# Editing a nanobody against the JetD C-terminal domain

The site on this target, a bacterial Wadjet protein JetD C-terminal domain-containing protein, poses a problem of mixed chemistry. Acidic and basic side chains crowd around small hydrophobic patches on its helices and loops, so a binder must cover nonpolar surface while accommodating charges of both signs.

Target sequence: MVIFGRGYHFEHWKNCTWLQKVDLRYWGDLDTHGFRILDQFRMIFPHTTSFLMDRNTLMQHEISWGDEPKPTTVELARLTPDEAVLYDDLRFNRIRRNLRLEQEFIRFGKIEEAVACI

Starting nanobody: QVQLVESGGGLVQPGGSLRLSCAASGFTGSIFAMGWYRQAPGKQRELVARFYTDRPNYYADSVKGRFTISGDNAKNTVYLQMNSLKPEDTAVYYCNARASSPSNPYTSDKYWGQGTQVTVSS

Modelled complex:
């Protein structure tokens, strides 16, 4: 299992063929940009699953909710049904205006840009 | 074959009403949202309204209070009642459907209709 977090330059990994065969997960902020990055990951690694970016995680952490500075409303195609509905809830402010939940462990699993793929 | 069939477009005077219909067929996954987008000449396509199976509907600010979206999940059909139409509502209206993807659990499918013209002119 490989977990990518925010701040990774996934362009360095796009030619890494062994990543196509592993349990690959993305753990980003629960906000509109976090889902946009997940969509971008799935363009290269279609089997990427989200990690702790679900409705239960969001609702169980209400005391940690914050405001996303510059949310996006762009259409995203590469989301599961549950992810697409949650992304709509975030981008359409159905729960709270500019809602985000930052993942305090997003620096876990630093996928090291120093690990080169040939 | 996935097919979205739109109807109900046409020419109407300002202040008039139209009702758009869209019927979806041929899906292998479950539809979880259907909606209407519109595109005026020289403009980007924009979301007008979206019907969800288990959550409140969405409306763009420009149409709130004038347009009503409704749907029948058992029939895979969505309707857009457009009241108090204005010249700026003139556009091609596209039906859109989102459905689960049985062959790819990591994504969902997006389908478009061919579009129906709505023209609001005196």
């Amino acid at each position: 299992m490989v977990i990518f977090g925010r701040g990774y330059h996934f362009e360095h990994w796009k030619n890494c063929t062994w990543l196509q065969k592993v349990d690959l997960r993305y753990w980003g902020d629960l906000d509109t940009h976090g889902f946009r990055i997940l969509d971008q990951f799935r363009m290269i690694f279609p089997h990427t699953t989200s990690f702790l970016m679900d409705r239960n995680t969001l609702m169980q952490h209400e005391i940690s909710w914050g405001d996303e500075p510059k949310p996006t409303t762009v259409e995203l195609a590469r989301l599961t049904p549950d992810e697409a509905v949650l992304y709509d809830d975030l981008r359409f402010n159905r729960i709270r205006r500019n809602l985000r939940l930052e993942q305090e462990f997003i620096r876990f699993g630093k996928i090291e840009e120093a690990v080169a793929c040939i | 074959q996935v097919q979205l069939v739109e109807s109900g477009g046409g020419l109407v005077q300002p202040g008039g009403s139209l009702r758009l219909s869209c019927a979806a067929s041929g899906f292998t996954g479950s539809i979880f949202a259907m909606g209407w987008y519109r595109q005026a000449p020289g403009k980007q396509r924009e979301l007008v309204a979206r019907f969800y199976t288990d959550r409140p509907n969405y409306y763009a600010d420009s149409v709130k209070g004038r347009f009503t979206i409704s749907g029948d999940n058992a029939k895979n059909t969505v309707y857009l009642q457009m009241n108090s139409l204005k010249p700026e509502d003139t556009a091609v209206y596209y039906c859109n459907a989102r459905a689960s993807s049985p062959s790819n659990p990591y994504t969902s499918d997006k389908y478009w209709g061919q579009g129906t013209q709505v023209t609001v002119s005196s």

All structures and binding outcomes here are computed predictions, not measurements. Residues are numbered sequentially along each chain, not by an antibody scheme. Each round edits the reference, meaning the best design so far, and is compared with it.

## Round 1: aspartate in place of Thr107

The binder's Thr107, in CDR3, hydrogen-bonds to the backbone of target Ala77. With aspartate there, predicted binding is down against the reference, and the edit is dropped. The variant has no reliable placement on the target. Possibly a carboxylate, unable to donate a hydrogen bond, suits this backbone poorly.

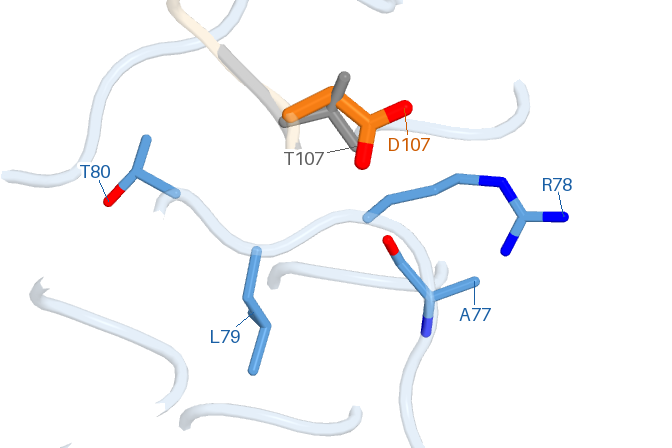
Aspartate in place of Thr107 near target Ala77 to Thr80, with the old side chain gray, the new one orange and target residues blue. These views use one predicted model apiece and draw its polar contacts as dashes; only those that persist from model to model count as bonds in the text.

## Round 2: valine in place of Tyr58

The binder's Tyr58, in CDR2, rests against target Phe92. When valine is modelled, the complex is about as stable as before, so the reference stays. Valine still reaches Phe92, suggesting that this contact needs no ring. Elsewhere, binder Tyr106 gains contact with target Arg42 and Thr48, while Thr107 loses its hydrogen bond.

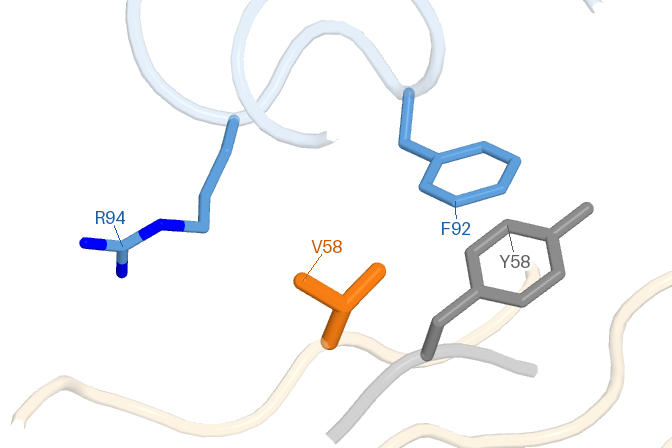
Valine in place of Tyr58, with target Phe92 and Arg94.

## Round 3: phenylalanine in place of Tyr52

The binder's Tyr52, in CDR2, lies against target Asp88 and Arg94 and hydrogen-bonds to both. When you put phenylalanine here, predicted affinity falls sharply, and the edit is discarded. No dependable complex emerges. Only the hydroxyl has been removed, so its hydrogen bonding probably anchors the loop.

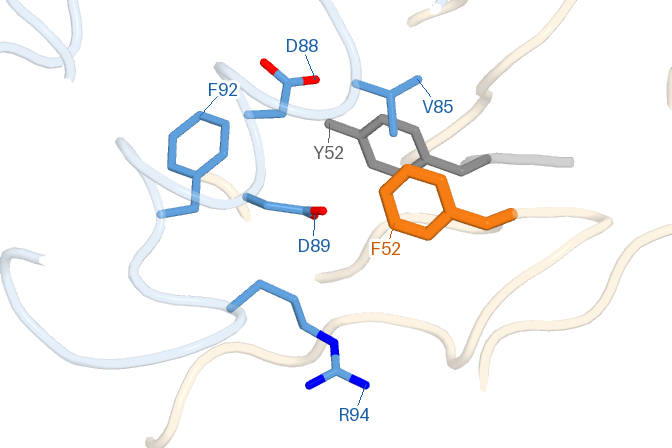
Phenylalanine in place of Tyr52, with target Asp88, Phe92 and Arg94.

## Round 4: valine in place of Arg55, asparagine in place of Tyr106

The binder's Arg55, in CDR2, touches target Val85 and forms a salt bridge with Asp89, but sits near the target's own Arg55 and Arg94. Binder Tyr106, in CDR3, leans on target Pro46, His47 and Thr49. The predicted affinity conferred by the pair exceeds that of the reference, and both edits carry forward.

Val55 contacts target Val85 and Arg94, giving up the salt bridge but escaping the like charges. Asn106 lies against target Arg42, bonds to it through its own backbone, and hydrogen-bonds to the backbone of Pro46, His47 and Thr48. Reduced repulsion and a better polar fit are both plausible, and neither edit can be credited alone.

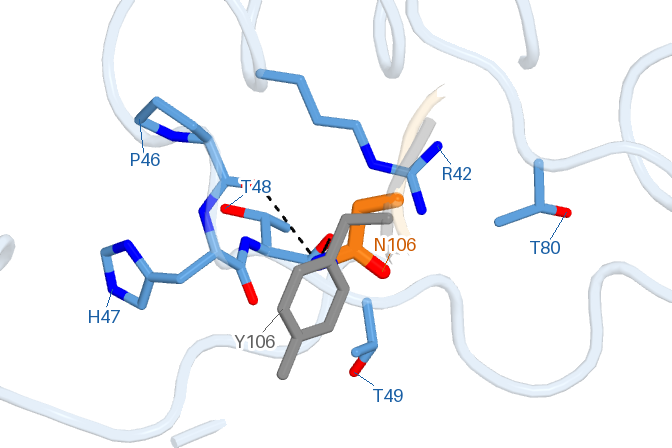
Asparagine in place of Tyr106, with target Arg42 and Pro46 to Thr49.

## Round 5: tryptophan in place of Tyr52, tyrosine in place of Lys110

In the reference, binder Tyr52 hydrogen-bonds to target Asp88 and touches Arg94, while binder Lys110, in CDR3, pairs with target Glu75. This variant is predicted to bind far less favorably and is set aside. Its position on the target is uncertain. Losing the hydroxyl again could be enough, though the larger ring and the removed salt bridge may contribute.

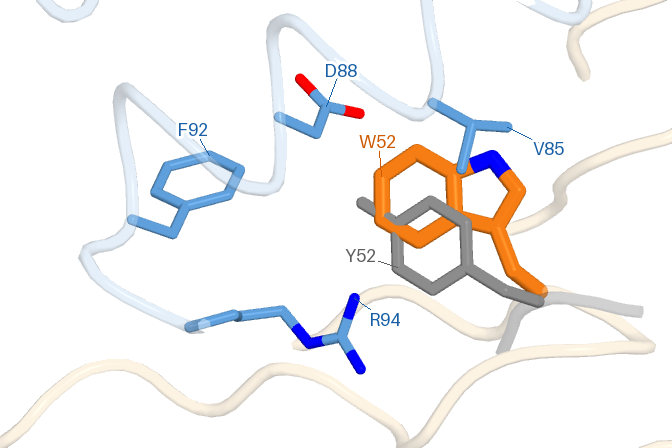
Tryptophan in place of Tyr52, with target Val85, Asp88 and Arg94.

## Round 6: glutamate in place of Arg50, aspartate in place of Tyr52

The binder's Arg50, in CDR2, forms salt bridges with target Glu75 and Asp88 despite nearby Arg91, and Tyr52 also bonds to Asp88. With both edits, predicted binding is far down, and neither is kept. The model finds no convincing arrangement. Two acids now replace the partners of Asp88, so repulsion is a likely cause.

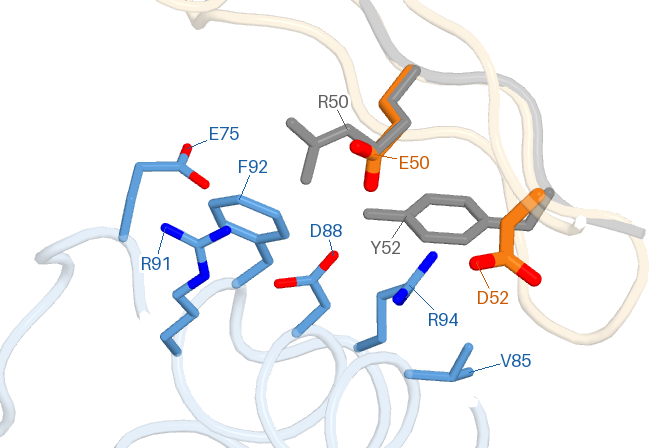
Glutamate in place of Arg50 and aspartate in place of Tyr52, laid onto the earlier design's pose near target Glu75, Asp88 and Arg91.

## Round 7: methionine in place of Phe32, tyrosine in place of Ser108

The binder's Phe32, in CDR1, covers target Pro81, Ala84 and Val85. Binder Ser108, in CDR3, touches Pro81 and hydrogen-bonds to the backbone of Leu79. When the pair is modelled, the complex is strongly destabilized, so the reference stands. With no trustworthy structure, the loss of one ring cannot be separated from the addition of another.

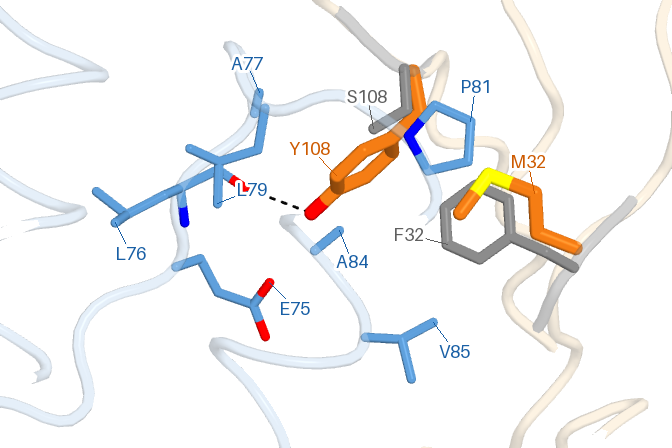
Methionine in place of Phe32 and tyrosine in place of Ser108, with target Leu79, Pro81, Ala84 and Val85.

## Round 8: phenylalanine in place of Ser108

This edit replaces the same binder serine, beside target Leu79 and Pro81, and leaves Phe32 intact. When you put phenylalanine here, predicted affinity rises, and the variant becomes the reference.

The ring settles against target Ala77 and Ala84, and the backbone bond to Leu79 survives. Covering these small nonpolar residues probably supplies the gain. Binder Arg98 also acquires a salt bridge to target Asp88, near Arg91, as Arg50 loses its bridge to Glu75. Bulk at 108 alone therefore seems unlikely to explain round 7, leaving the tyrosine hydroxyl or Met32 as suspects.

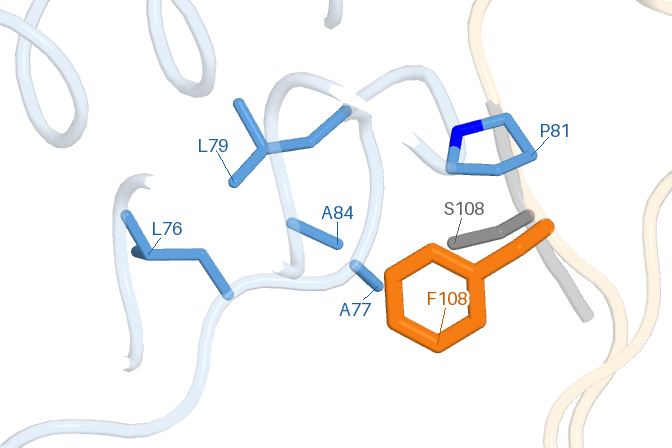
Phenylalanine in place of Ser108, with target Ala77, Leu79 and Ala84.

## Round 9: lysine in place of Val55

The binder's Val55 now touches target Val85. The predicted affinity conferred by lysine trails that of the reference, so valine stays. Lysine keeps the Val85 contact but lies against target Arg55, probably restoring the repulsion that the original arginine faced.

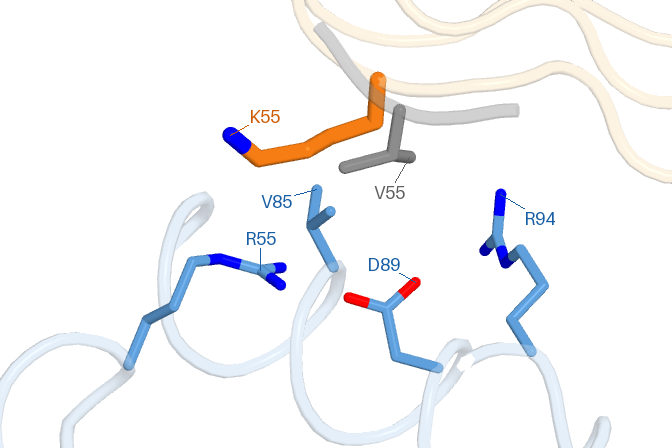
Lysine in place of Val55, with target Arg55, Val85 and Asp89.

## Round 10: glutamate in place of Tyr58

Binder Tyr58 still sits against target Phe92. The glutamate variant is computed to bind far less favorably and is rejected. It touches both Phe92 and Arg94, so the contacts do not explain the loss. Negative charge may be costly near target Asp88 and Asp89.

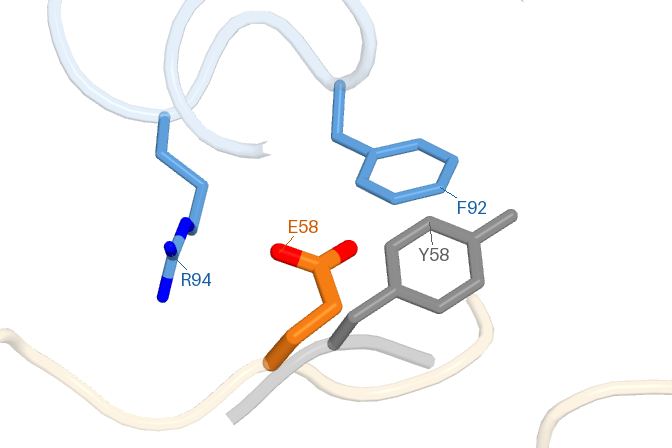
Glutamate in place of Tyr58, with target Phe92 and Arg94.

## Round 11: isoleucine in place of Phe108

The binder's Phe108 spans target Ala77 and Ala84, with a backbone bond to Leu79. With isoleucine, predicted binding is down, and phenylalanine remains. Isoleucine's packing is limited to Ala84, and its backbone bond moves to Ala77. Binder Thr107 loses its own bond to Ala77, although Lys110 regains target Glu75. The branched side chain seems to fit less well than a flat ring.

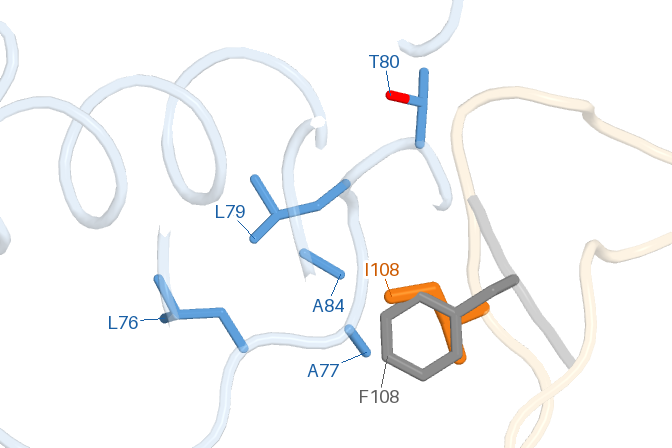
Isoleucine in place of Phe108, with target Ala77, Leu79 and Ala84.

## Round 12: tyrosine in place of Asn106, isoleucine in place of Phe108

Binder Asn106 touches target Arg42 and bonds to the backbone of Pro46, Thr48 and Leu79, while Phe108 covers Ala77 and Ala84. When both edits are modelled, the complex is destabilized, and neither is retained. Tyr106 contacts target Arg42, His47 and Thr49 and keeps the Leu79 bond, but loses those to Pro46 and Thr48. Ile108 touches Ala77, Pro81 and Ala84. Isoleucine alone already lowers predicted binding, so tyrosine's share is unclear.

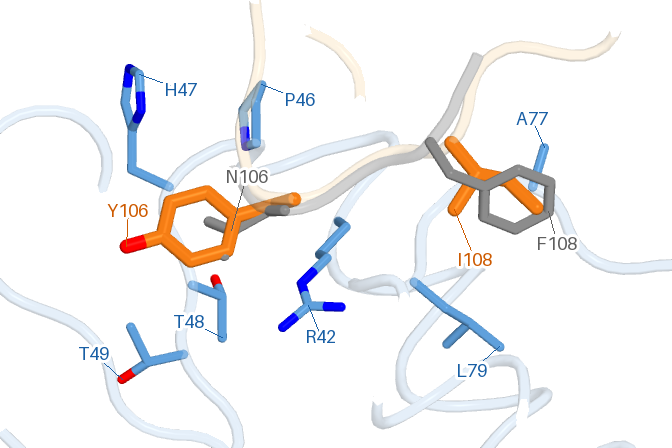
Tyrosine in place of Asn106 and isoleucine in place of Phe108, with target Arg42, His47, Ala77 and Leu79.

## Round 13: asparagine in place of Tyr58

The partner of binder Tyr58 is again target Phe92. When you put asparagine here, predicted affinity roughly holds, and the reference is unchanged. Asn58 touches target Asp88, Phe92 and Arg94 and hydrogen-bonds to Asp89. Losses elsewhere may offset this: binder Phe32 leaves Ala84, Tyr52 leaves Arg94, and Pro56 trades its backbone bond to Arg94 for simple contact.

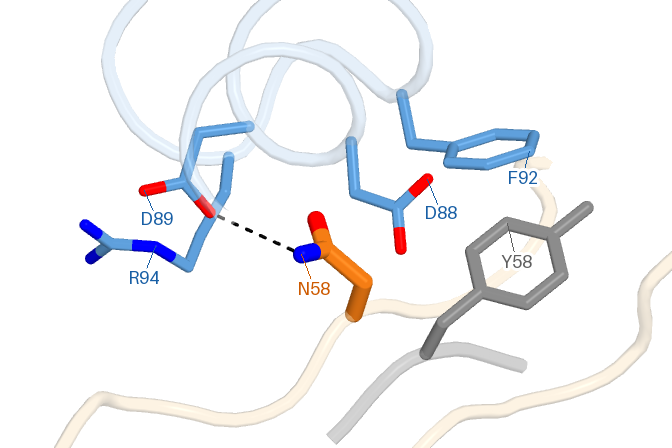
Asparagine in place of Tyr58, with target Asp88, Asp89, Phe92 and Arg94.

## Round 14: leucine in place of Val55, aspartate in place of Asn106

Binder Val55 contacts target Val85, and Asn106 bonds to the backbone of target Pro46 and Thr48. The predicted affinity conferred by the pair trails the reference by a wide margin, and both edits are dropped. No credible binding geometry results. Aspartate cannot donate side-chain hydrogen bonds to backbone carbonyls as asparagine can, which is a plausible cause, though leucine is untested alone.

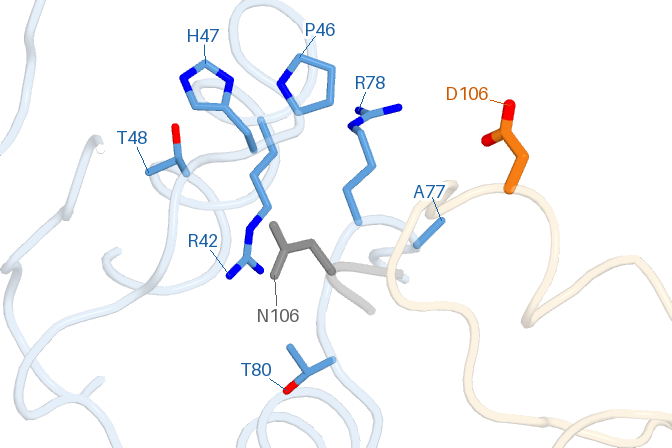
Aspartate in place of Asn106, laid onto the earlier design's pose near target Arg42, Pro46 and Thr48.

## Round 15: tryptophan in place of Tyr58 and of Asn106

Binder Tyr58 meets target Phe92, while Asn106 holds the loop around target Pro46. The double variant is predicted to bind less favorably than the reference and is not kept. Trp58 still touches Phe92. Trp106 lies on Pro46, His47 and Thr49 without asparagine's hydrogen bonds, and binder Tyr52 loses contact with Val85. The missing bonds may explain the drop, but either tryptophan could contribute.

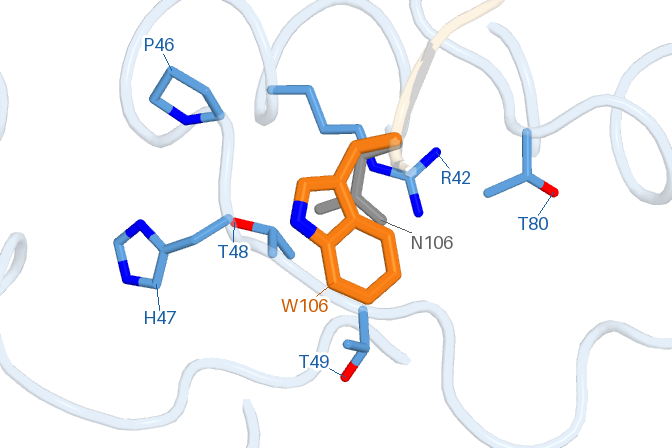
Tryptophan in place of Asn106, with target Arg42 and Pro46 to Thr49.

## Round 16: asparagine in place of Val55

Binder Val55 rests on target Val85. With asparagine, predicted binding is essentially flat, so valine stays. Asn55 keeps that contact, and binder Tyr52 regains a hydrogen bond to target Arg94. The position apparently accepts a small neutral residue, polar or not.

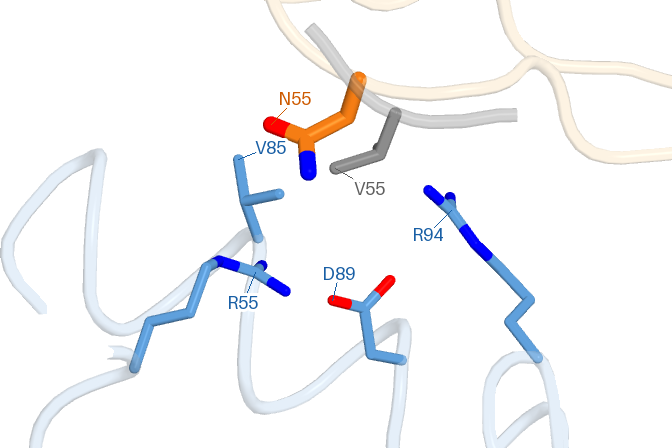
Asparagine in place of Val55, with target Arg55, Val85, Asp89 and Arg94.

## Round 17: asparagine in place of Val55 and of Tyr58

Binder Val55 and Tyr58 contact target Val85 and Phe92, respectively. When both asparagines are modelled together, the complex is stabilized, and this variant becomes the reference.

Asn55 keeps Val85 and now hydrogen-bonds to target Arg55 and Asp89. Asn58 also bonds to Asp89, with the same contacts and neighboring losses as in round 13, and binder Lys64 gains a bond to the backbone of Phe92. Neither edit is predicted to help alone, so the gain probably comes from a polar network that needs both.

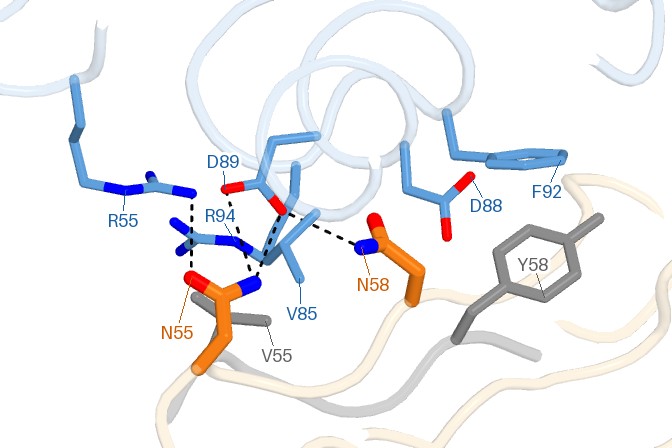
Asparagine in place of Val55 and of Tyr58, with target Arg55, Asp89, Phe92 and Arg94.

## The resulting design

The best design overall is that of round 17, with asparagine in place of the starting Arg55, Tyr58 and Tyr106, and phenylalanine in place of Ser108. It is predicted to bind far better than the start, and its interface is modelled with confidence.

Final sequence: QVQLVESGGGLVQPGGSLRLSCAASGFTGSIFAMGWYRQAPGKQRELVARFYTDNPNNYADSVKGRFTISGDNAKNTVYLQMNSLKPEDTAVYYCNARASSPSNPNTFDKYWGQGTQVTVSS

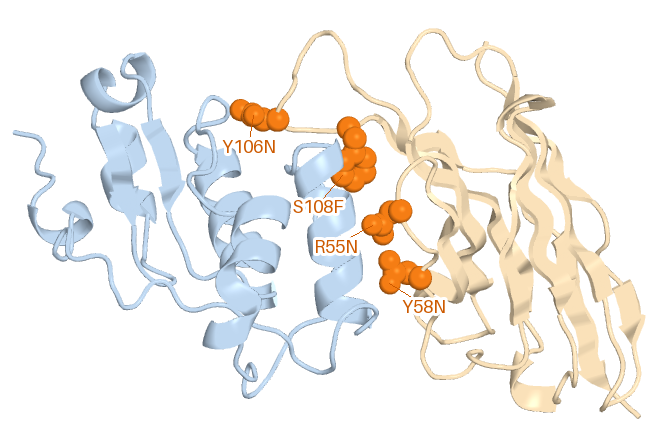
The whole final complex, with the target pale blue, the binder pale orange and side chains that differ from the start as orange spheres.

## What this target wants

The predictions favor hydrogen-bond donors and positive charge around target Asp88. Binder Tyr52 supplies a hydroxyl that appears hard to replace, while Arg50 and Arg98 form salt bridges. Near target Asp89 and Arg55, the preference is for neutral amides, with asparagine at binder positions 55 and 58 together.

In CDR3, the predictions favor phenylalanine at 108 over target Ala77 and Ala84, and threonine at 107 against the Ala77 backbone. Asparagine at 106 fits the backbone of target Pro46 and Thr48, though it is never tested alone. Binder Phe32, over target Pro81 and Val85, is likewise changed only alongside another edit and seems prudent to keep.

The predictions disfavor losing the Tyr52 hydroxyl, positive charge at 55, isoleucine at 108, and acids at 58 or 107. Acids at 50, 52 and 106 also appear only in poorly predicted variants, always with a second edit. Despite the target's many arginines, no variant that adds a carboxylate is predicted to bind better.